# Side-chain chemistry at a minibinder interface with a GSKIP domain-containing protein

A surface that mixes exposed hydrocarbon with charge poses a double problem: a binder must cover the nonpolar groups without stripping water from charged ones that it cannot pair. The site considered here, on a GSKIP domain-containing protein from Hymenochaetaceae, was of this kind. One helix carried phenylalanines beside a glutamate, and nearby loops presented an isoleucine, an arginine and several acidic residues.

Target sequence: MPSTSASPSSGSSSFFRTELEHALSEQLFGIAGYSMQSSATAHDASAAVTLLERVQIIITLTIRGYQVTGGPVPANENPEFEDLEALLQHYSPMYNTKRTELLVAKLSAESVSDSSW

Starting minibinder, 80 residues: SEEAEELLELVKELYEEARKYANDPDVPEYLRERLRQLAEFLREIIESGDVTEDSLRMILRFFRSYLKEIEKVRRRARRQ

Computed backbone of the complex, before any changes:
Amino acid sequence: MPSTSASPSSGSSSFFRTELEHALSEQLFGIAGYSMQSSATAHDASAAVTLLERVQIIITLTIRGYQVTGGPVPANENPEFEDLEALLQHYSPMYNTKRTELLVAKLSAESVSDSSW
Amino acid sequence: SEEAEELLELVKELYEEARKYANDPDVPEYLRERLRQLAEFLREIIESGDVTEDSLRMILRFFRSYLKEIEKVRRRARRQ
């Protein structure tokens, strides 16, 4: 019997993969795309992410946070971030532009479009 | 250590909360599955005793995200 009566695999081995994929899926407005890597373990998961700048980076999620672990980035200056948004803001000026555009659009939609005469 | 014992107590509380929501039929199945996975990860931390303030902060970030999504679903259901 390869599996138990619980979920289809060990829950800890899929947690980081599920979380990273979910986080990336929420950022599709600000990235060109992503592809999950098959090398996930109980302690980490990685994805190839294509930025709007047309640069591909590797993002790894562990319990320490999100970190760029591959791509055309400085080898020794890749900090860990508590959320994916902070990582993308750090590496992608075009992500920041898109995020700001969405915020402005949301605030404009909430404001009265003709509060003056 | 003393610090680790305090952190583990918080992890145990989060574990019970995650299980509560994972078994709540009013929570959508995709969120229940993610909460189930979180609970299994937390159980491993409890068994190993290997937790830091930074790792707990990350756990809380994941959990708060799930609670926010559950609240959105509950608000939509209440409008009916």
């Amino acid at each position: 019997m390869p599996s138990t009566s619980a979920s289809p695999s060990s829950g800890s081995s899929s947690f980081f993969r599920t979380e990273l994929e979910h986080a990336l899926s929420e950022q599709l407005f600000g990235i060109a795309g992503y592809s999950m890597q098959s090398s996930a373990t109980a302690h980490d998961a990685s994805a190839a992410v294509t930025l709007l700048e047309r640069v591909q980076i590797i993002i790894t999620l562990t319990i320490r946070g999100y970190q760029v672990t591959g791509g055309p980035v400085p080898a020794n200056e890749n900090p860990e971030f508590e959320d994916l948004e902070a990582l993308l803001q750090h590496y992608s000026p075009m992500y920041n532009t898109k995020r700001t555009e969405l915020l402005v659009a949301k605030l404009s939609a909430e404001s009265v479009s003709d509060s003056s005469w | 250590s003393e610090e680790a014992e305090e952190l583990l107590e918080l992890v145990k509380e989060l574990y019970e909360e995650a299980r509560k929501y994972a078994n709540d039929p009013d929570v959508p199945e995709y969120l229940r599955e993610r909460l189930r996975q979180l609970a299994e990860f937390l159980r491993e931390i409890i068994e190993s005793g290997d937790v830091t303030e930074d790792s707990l902060r990350m756990i809380l970030r994941f959990f708060r995200s799930y609670l926010k999504e559950i609240e959105k679903v509950r608000r939509r259901a209440r409008r009916q």

All structures and outcomes below were computed, and none rests on a measured affinity. The binder met the target through its second and third helices. Each step mutated the best design so far, called the reference, and was judged against it.

## 1. R34E

The mutation R34E, in binder helix 2, came out behind in the prediction. In the reference, R34 formed a salt bridge with target E19, hydrogen-bonded to H22 and lay against T18 and H22. The variant could not be placed reliably on the target. Reversing the charge presumably turned an attraction to E19 into a repulsion, and the mutation was discarded.

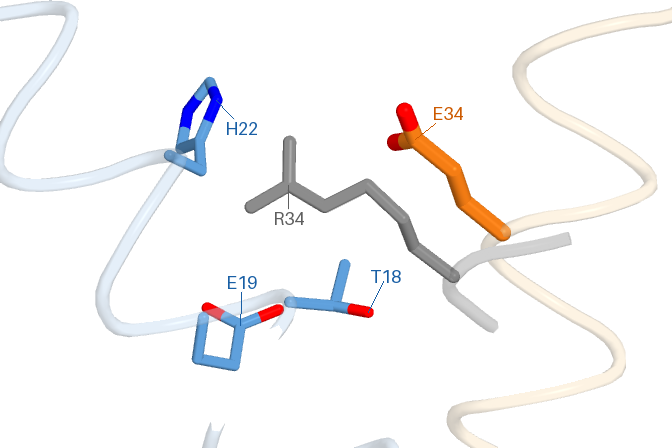
R34E laid onto the earlier pose near target T18, E19 and H22, with the old side chain gray, the new one orange and target residues blue. Dashes in these pictures mark polar contacts in a single prediction; some don't hold up in repeat predictions, and the text doesn't count them.

## 2. R57K

R57K, in helix 3, was disfavored by the calculation. The arginine had rested against target E82 and formed a salt bridge with it, whereas the lysine variant had no dependable binding geometry. Since the charge was conserved, the loss may have reflected arginine's longer reach or its flat guanidinium group, which can engage both oxygens of a carboxylate. R57 was retained.

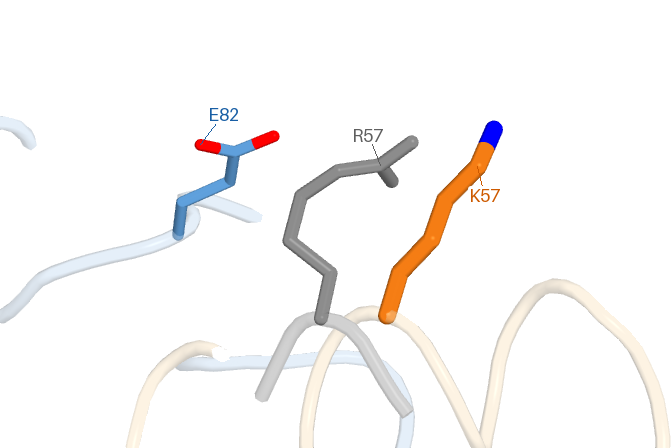
R57K beside target E82.

## 3. R57L and R61E

Together, R57L and R61E in helix 3 were predicted to diminish binding. Binder R57 had paired with target E82, while R61 had bridged to D83 and donated a hydrogen bond to the E82 backbone. No well-defined complex emerged. Removing one positive charge and reversing another probably left this acidic loop facing an incompatible surface, although the two effects could not be separated. Neither mutation was kept.

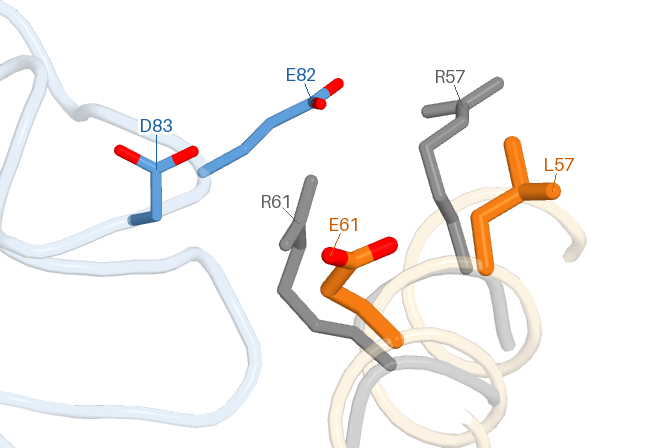
R57L and R61E beside target E82 and D83.

## 4. R34Y and R61I

The variant carrying R34Y and R61I was predicted to bind more weakly. These arginines had made salt bridges in different parts of the site, R34 with target E19 and R61 with D83, and the variant's position remained uncertain. Tyrosine and isoleucine offer packing surface but cannot balance a carboxylate's charge, so either could have been responsible. The reference stood.

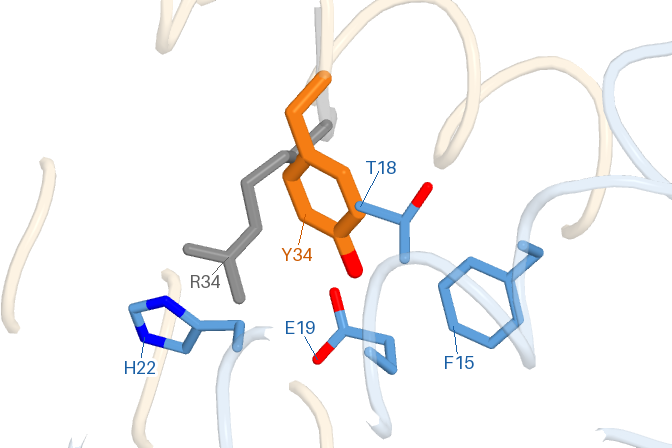
R34Y laid onto the earlier pose near target F15, T18, E19 and H22.

## 5. E33S and M58R

The calculation disfavored E33S, in helix 2, combined with M58R, in helix 3. Binder E33 had no persistent contact, but M58 lay against target I63, R64, G65 and E82. The variant did not settle into a trustworthy pose. Arginine might have paired with E82, yet it would also have brought charge close to I63 and R64. That made M58R the likelier cause, though it was not isolated, and both mutations were dropped.

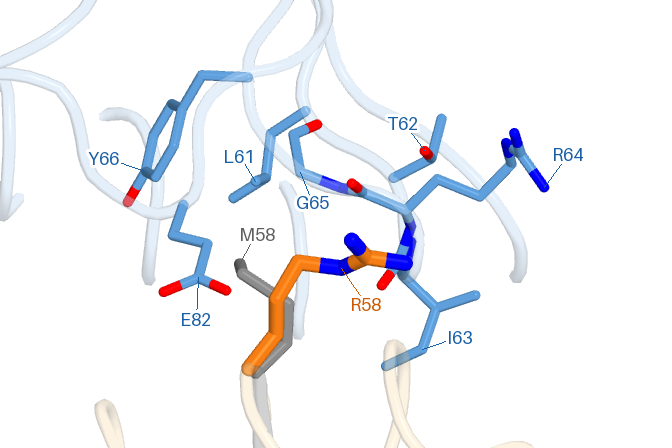
M58R laid onto the earlier pose near target I63, R64, G65 and E82.

## 6. Q37L

Q37L, in helix 2, came out far ahead in the prediction. The glutamine had hydrogen-bonded to target S14 and T18 while touching F15. Leucine gave up those bonds and packed against F15 and T18, and the hydrogen bond from binder E44 to target S12 also disappeared.

Exposed hydrogen bonds often contribute little, because water can satisfy the same groups. Covering the F15 ring and the T18 methyl group with a well-fitting hydrocarbon was apparently worth more. This variant became the reference.

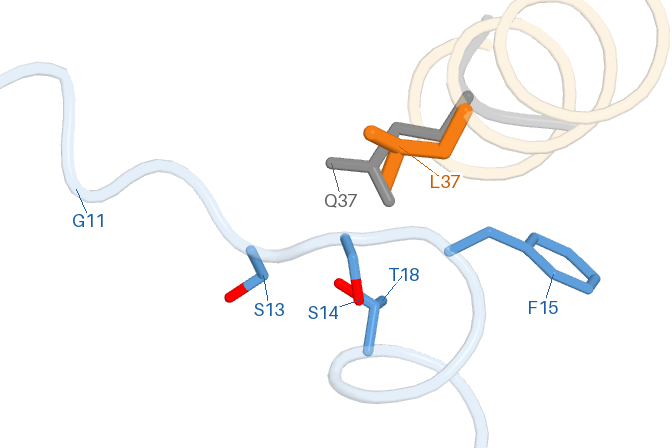
Q37L beside target S14, F15 and T18.

## 7. L37T and Y66R

L37T with Y66R was predicted to diminish binding sharply. Binder L37 had covered target F15 and T18, and binder Y66, in helix 3, had touched F15 and hydrogen-bonded to E19. No credible arrangement was found for the variant. Threonine is shorter and more polar than leucine, and arginine, though able to pair with E19, lacks an aromatic ring. Both may have eroded the packing around F15, and neither was carried forward.

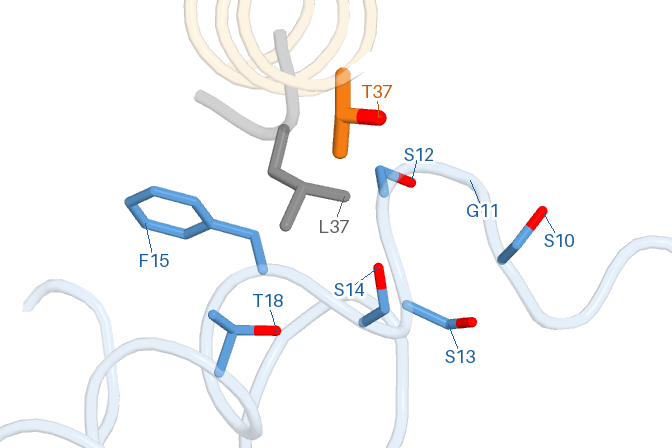
L37T beside target S14, F15 and T18.

## 8. T52D and D54K

The pair T52D and D54K was predicted to boost binding. Binder T52, in the loop before helix 3, had made no lasting contact, and D54, within that helix, had only grazed target I63. The new D52 formed a salt bridge with target R64, while K54 formed one with E80 and lay against R64.

The added ion pairs seemed to outweigh the proximity of the like charges on K54 and R64, perhaps because D52 partly neutralized the arginine. Both mutations entered the reference, with their individual shares unresolved.

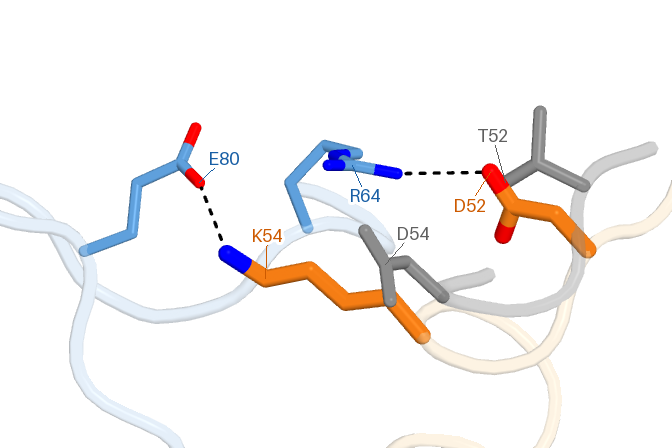
T52D and D54K beside target R64 and E80.

## 9. L38W and R61K

L38W, in helix 2, together with R61K fell far behind in the prediction. Tryptophan contacted target F15, as leucine had. Lysine kept the salt bridge with target D83 but lost both the salt bridge and the backbone hydrogen bond that R61 had made with E82. This suggested that an amine could not replace arginine's spread of donors, although the bulky indole may also have fitted poorly. Both were rejected.

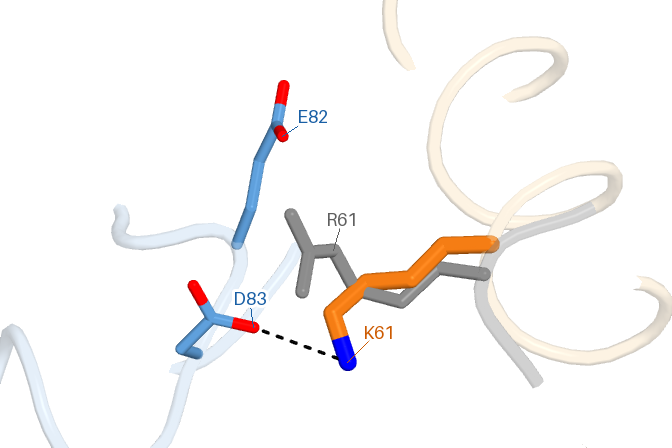
R61K beside target E82 and D83.

## 10. L37V

With L37V alone, the binder was predicted to bind much more weakly. Leucine had reached target S13, F15 and T18 in the current reference, whereas the valine variant could not be located with confidence. Hydrophobicity alone was evidently insufficient. Valine, like threonine, is shorter, branches at the β-carbon and is less suited to a helix, so reach or helical stability probably suffered. L37 stayed.

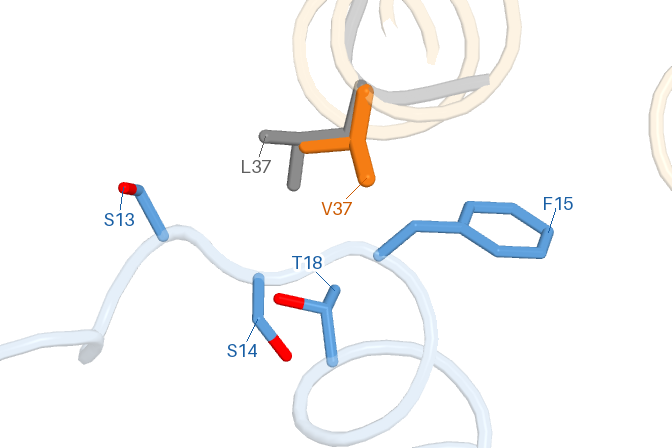
L37V laid onto the earlier pose near target S13, S14, F15 and T18.

## 11. K20A and L38F

K20A, in helix 1, combined with L38F was favored by the calculation. Binder position 20 had no regular contact with the target before or after. F38 packed against target F15, as leucine had, and binder F41 gained a contact with the same ring.

The result was consistent with a closer aromatic cluster around F15, with phenylalanine supplying more surface than leucine and less bulk than tryptophan. Alanine may also have stabilized its helix, so L38F could not take sole credit. The reference adopted both.

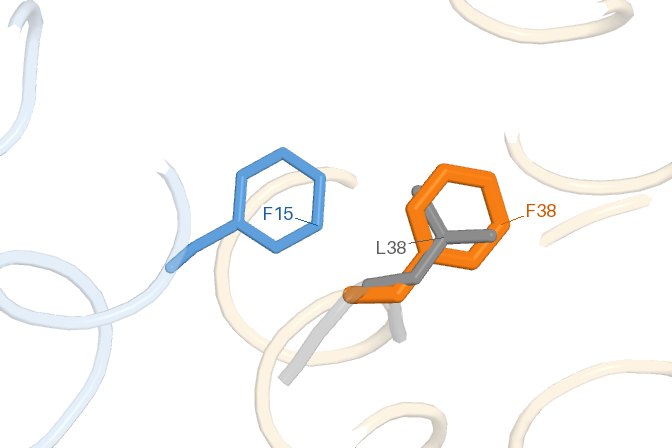
L38F beside target F15.

## 12. K54N and E69Y

K54N and E69Y, both in helix 3, were strongly disfavored by the calculation. Binder K54 had bridged to target E80 and rested on R64, while E69 had only brushed H22. The variant's binding mode was left undefined. A short, neutral asparagine could not preserve the ion pair, which offered one explanation, but a poorly accommodated tyrosine remained possible. The reference was unchanged.

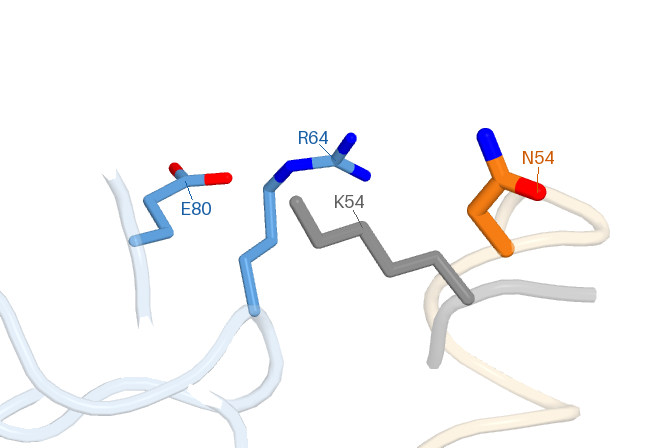
K54N laid onto the earlier pose near target R64 and E80.

## 13. F38Y and F41Y

Introducing F38Y and F41Y into helix 2 was predicted to diminish binding greatly. Both phenylalanines had contacted target F15, and F41 had also reached F16 and I63. The calculation yielded no reliable complex. Each tyrosine added a hydroxyl group in largely nonpolar surroundings, where it may have caused crowding or lacked a hydrogen-bond partner. Both mutations were set aside.

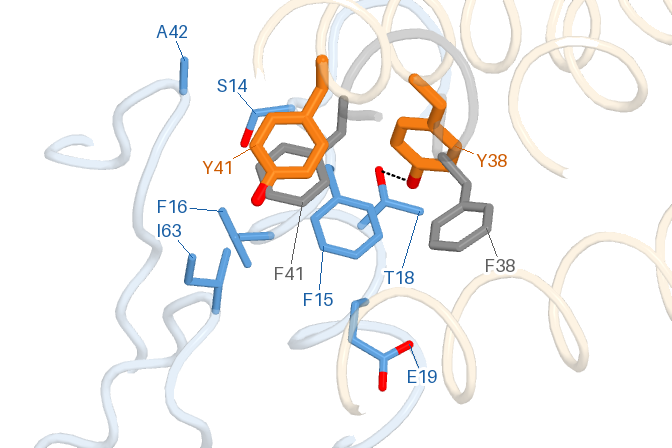
F38Y and F41Y near target F15, F16 and I63.

## 14. I59T and Y66F

The helix 3 mutations I59T and Y66F came out behind in the prediction. Threonine packed against target I63, which isoleucine had scarcely reached. Binder F66 contacted target F15 but lost tyrosine's hydrogen bond and packing with E19, and binder F41 no longer touched F15. A hydroxyl with a carboxylate partner thus appeared useful, although the polar threonine might also have disturbed the binder's own packing. Neither mutation was retained.

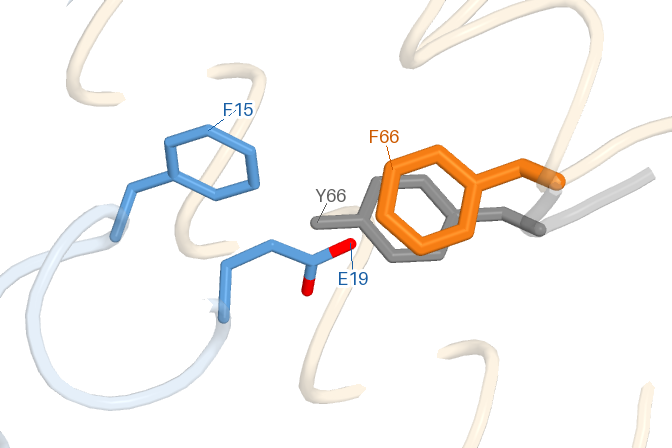
Y66F beside target F15 and E19.

## 15. F38Y

On its own, F38Y was predicted to bind far more weakly. The reference phenylalanine had lain against target F15, but the tyrosine variant had no secure placement. This single hydroxyl was therefore enough for a large predicted loss, plausibly through crowding or unsatisfied burial. The effect of F41Y in step 13 remained unknown, and F38 was kept.

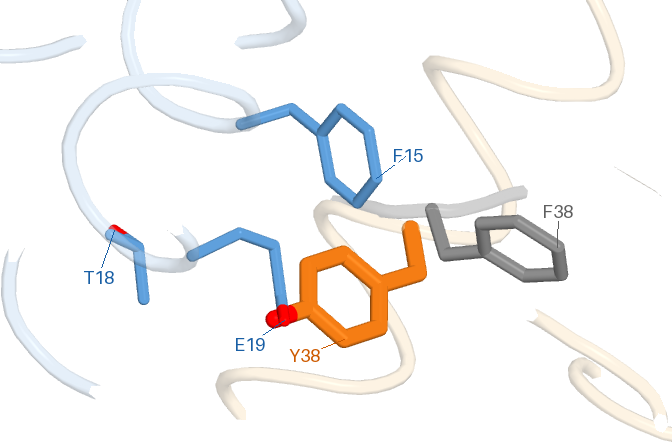
F38Y laid onto the earlier pose near target F15, T18 and E19.

## 16. I59L and F62L

The calculation strongly disfavored I59L with F62L, both in helix 3. Binder L59 made fuller contact with target I63 than isoleucine had. However, F62 had spanned target F15, E19 and L61, and leucine reached only F15. The smaller side chain probably left part of the interface unfilled, though I59L was not tested alone. Both were discarded.

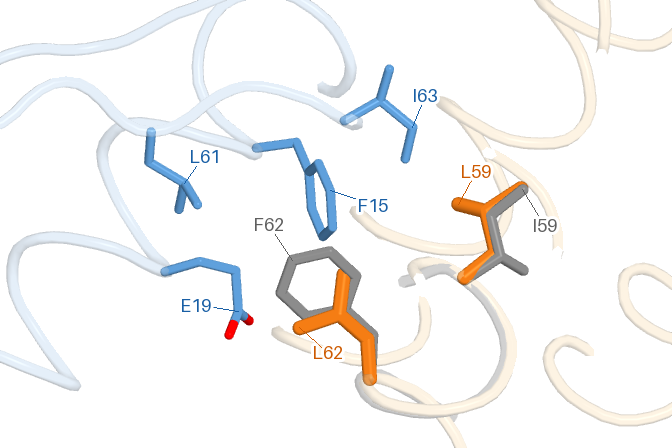
I59L and F62L near target F15, E19, L61 and I63.

## Requirements of the site

The best design was the reference established in step 11, carrying K20A, Q37L, L38F, T52D and D54K. It came out far ahead of the starting design in the prediction, and its interface was modelled with confidence.

Final sequence: SEEAEELLELVKELYEEARAYANDPDVPEYLRERLRLFAEFLREIIESGDVDEKSLRMILRFFRSYLKEIEKVRRRARRQ

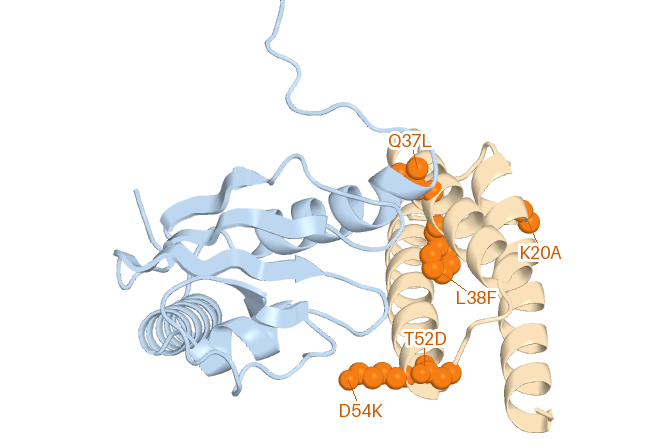
The final complex, with the target pale blue, the binder pale orange and side chains that differ from the start shown as orange spheres.

The predictions favored a closely fitted nonpolar center around target F15, extending to F16, L61 and I63. Binder L37, F38, F41 and F62 supplied it, with M58 covering the adjacent loop. The clearest evidence, from single mutations, supported leucine over glutamine or valine at position 37 and phenylalanine over tyrosine at position 38.

Around this center, the predictions favored complementary polar groups: binder R34 and Y66 for target E19, R57 and R61 for E82 and D83, and D52 and K54 for R64 and E80. Apart from R34 and R57, these preferences rested on combined mutations and were less certain.

The changes to avoid, according to the calculations, were shortening the central side chains, adding hydroxyl groups or charge among them, and removing or reversing the positive charges that faced the target's acidic residues. Even lysine was a poorer choice than arginine at position 57, suggesting that the site selected for shape as well as charge.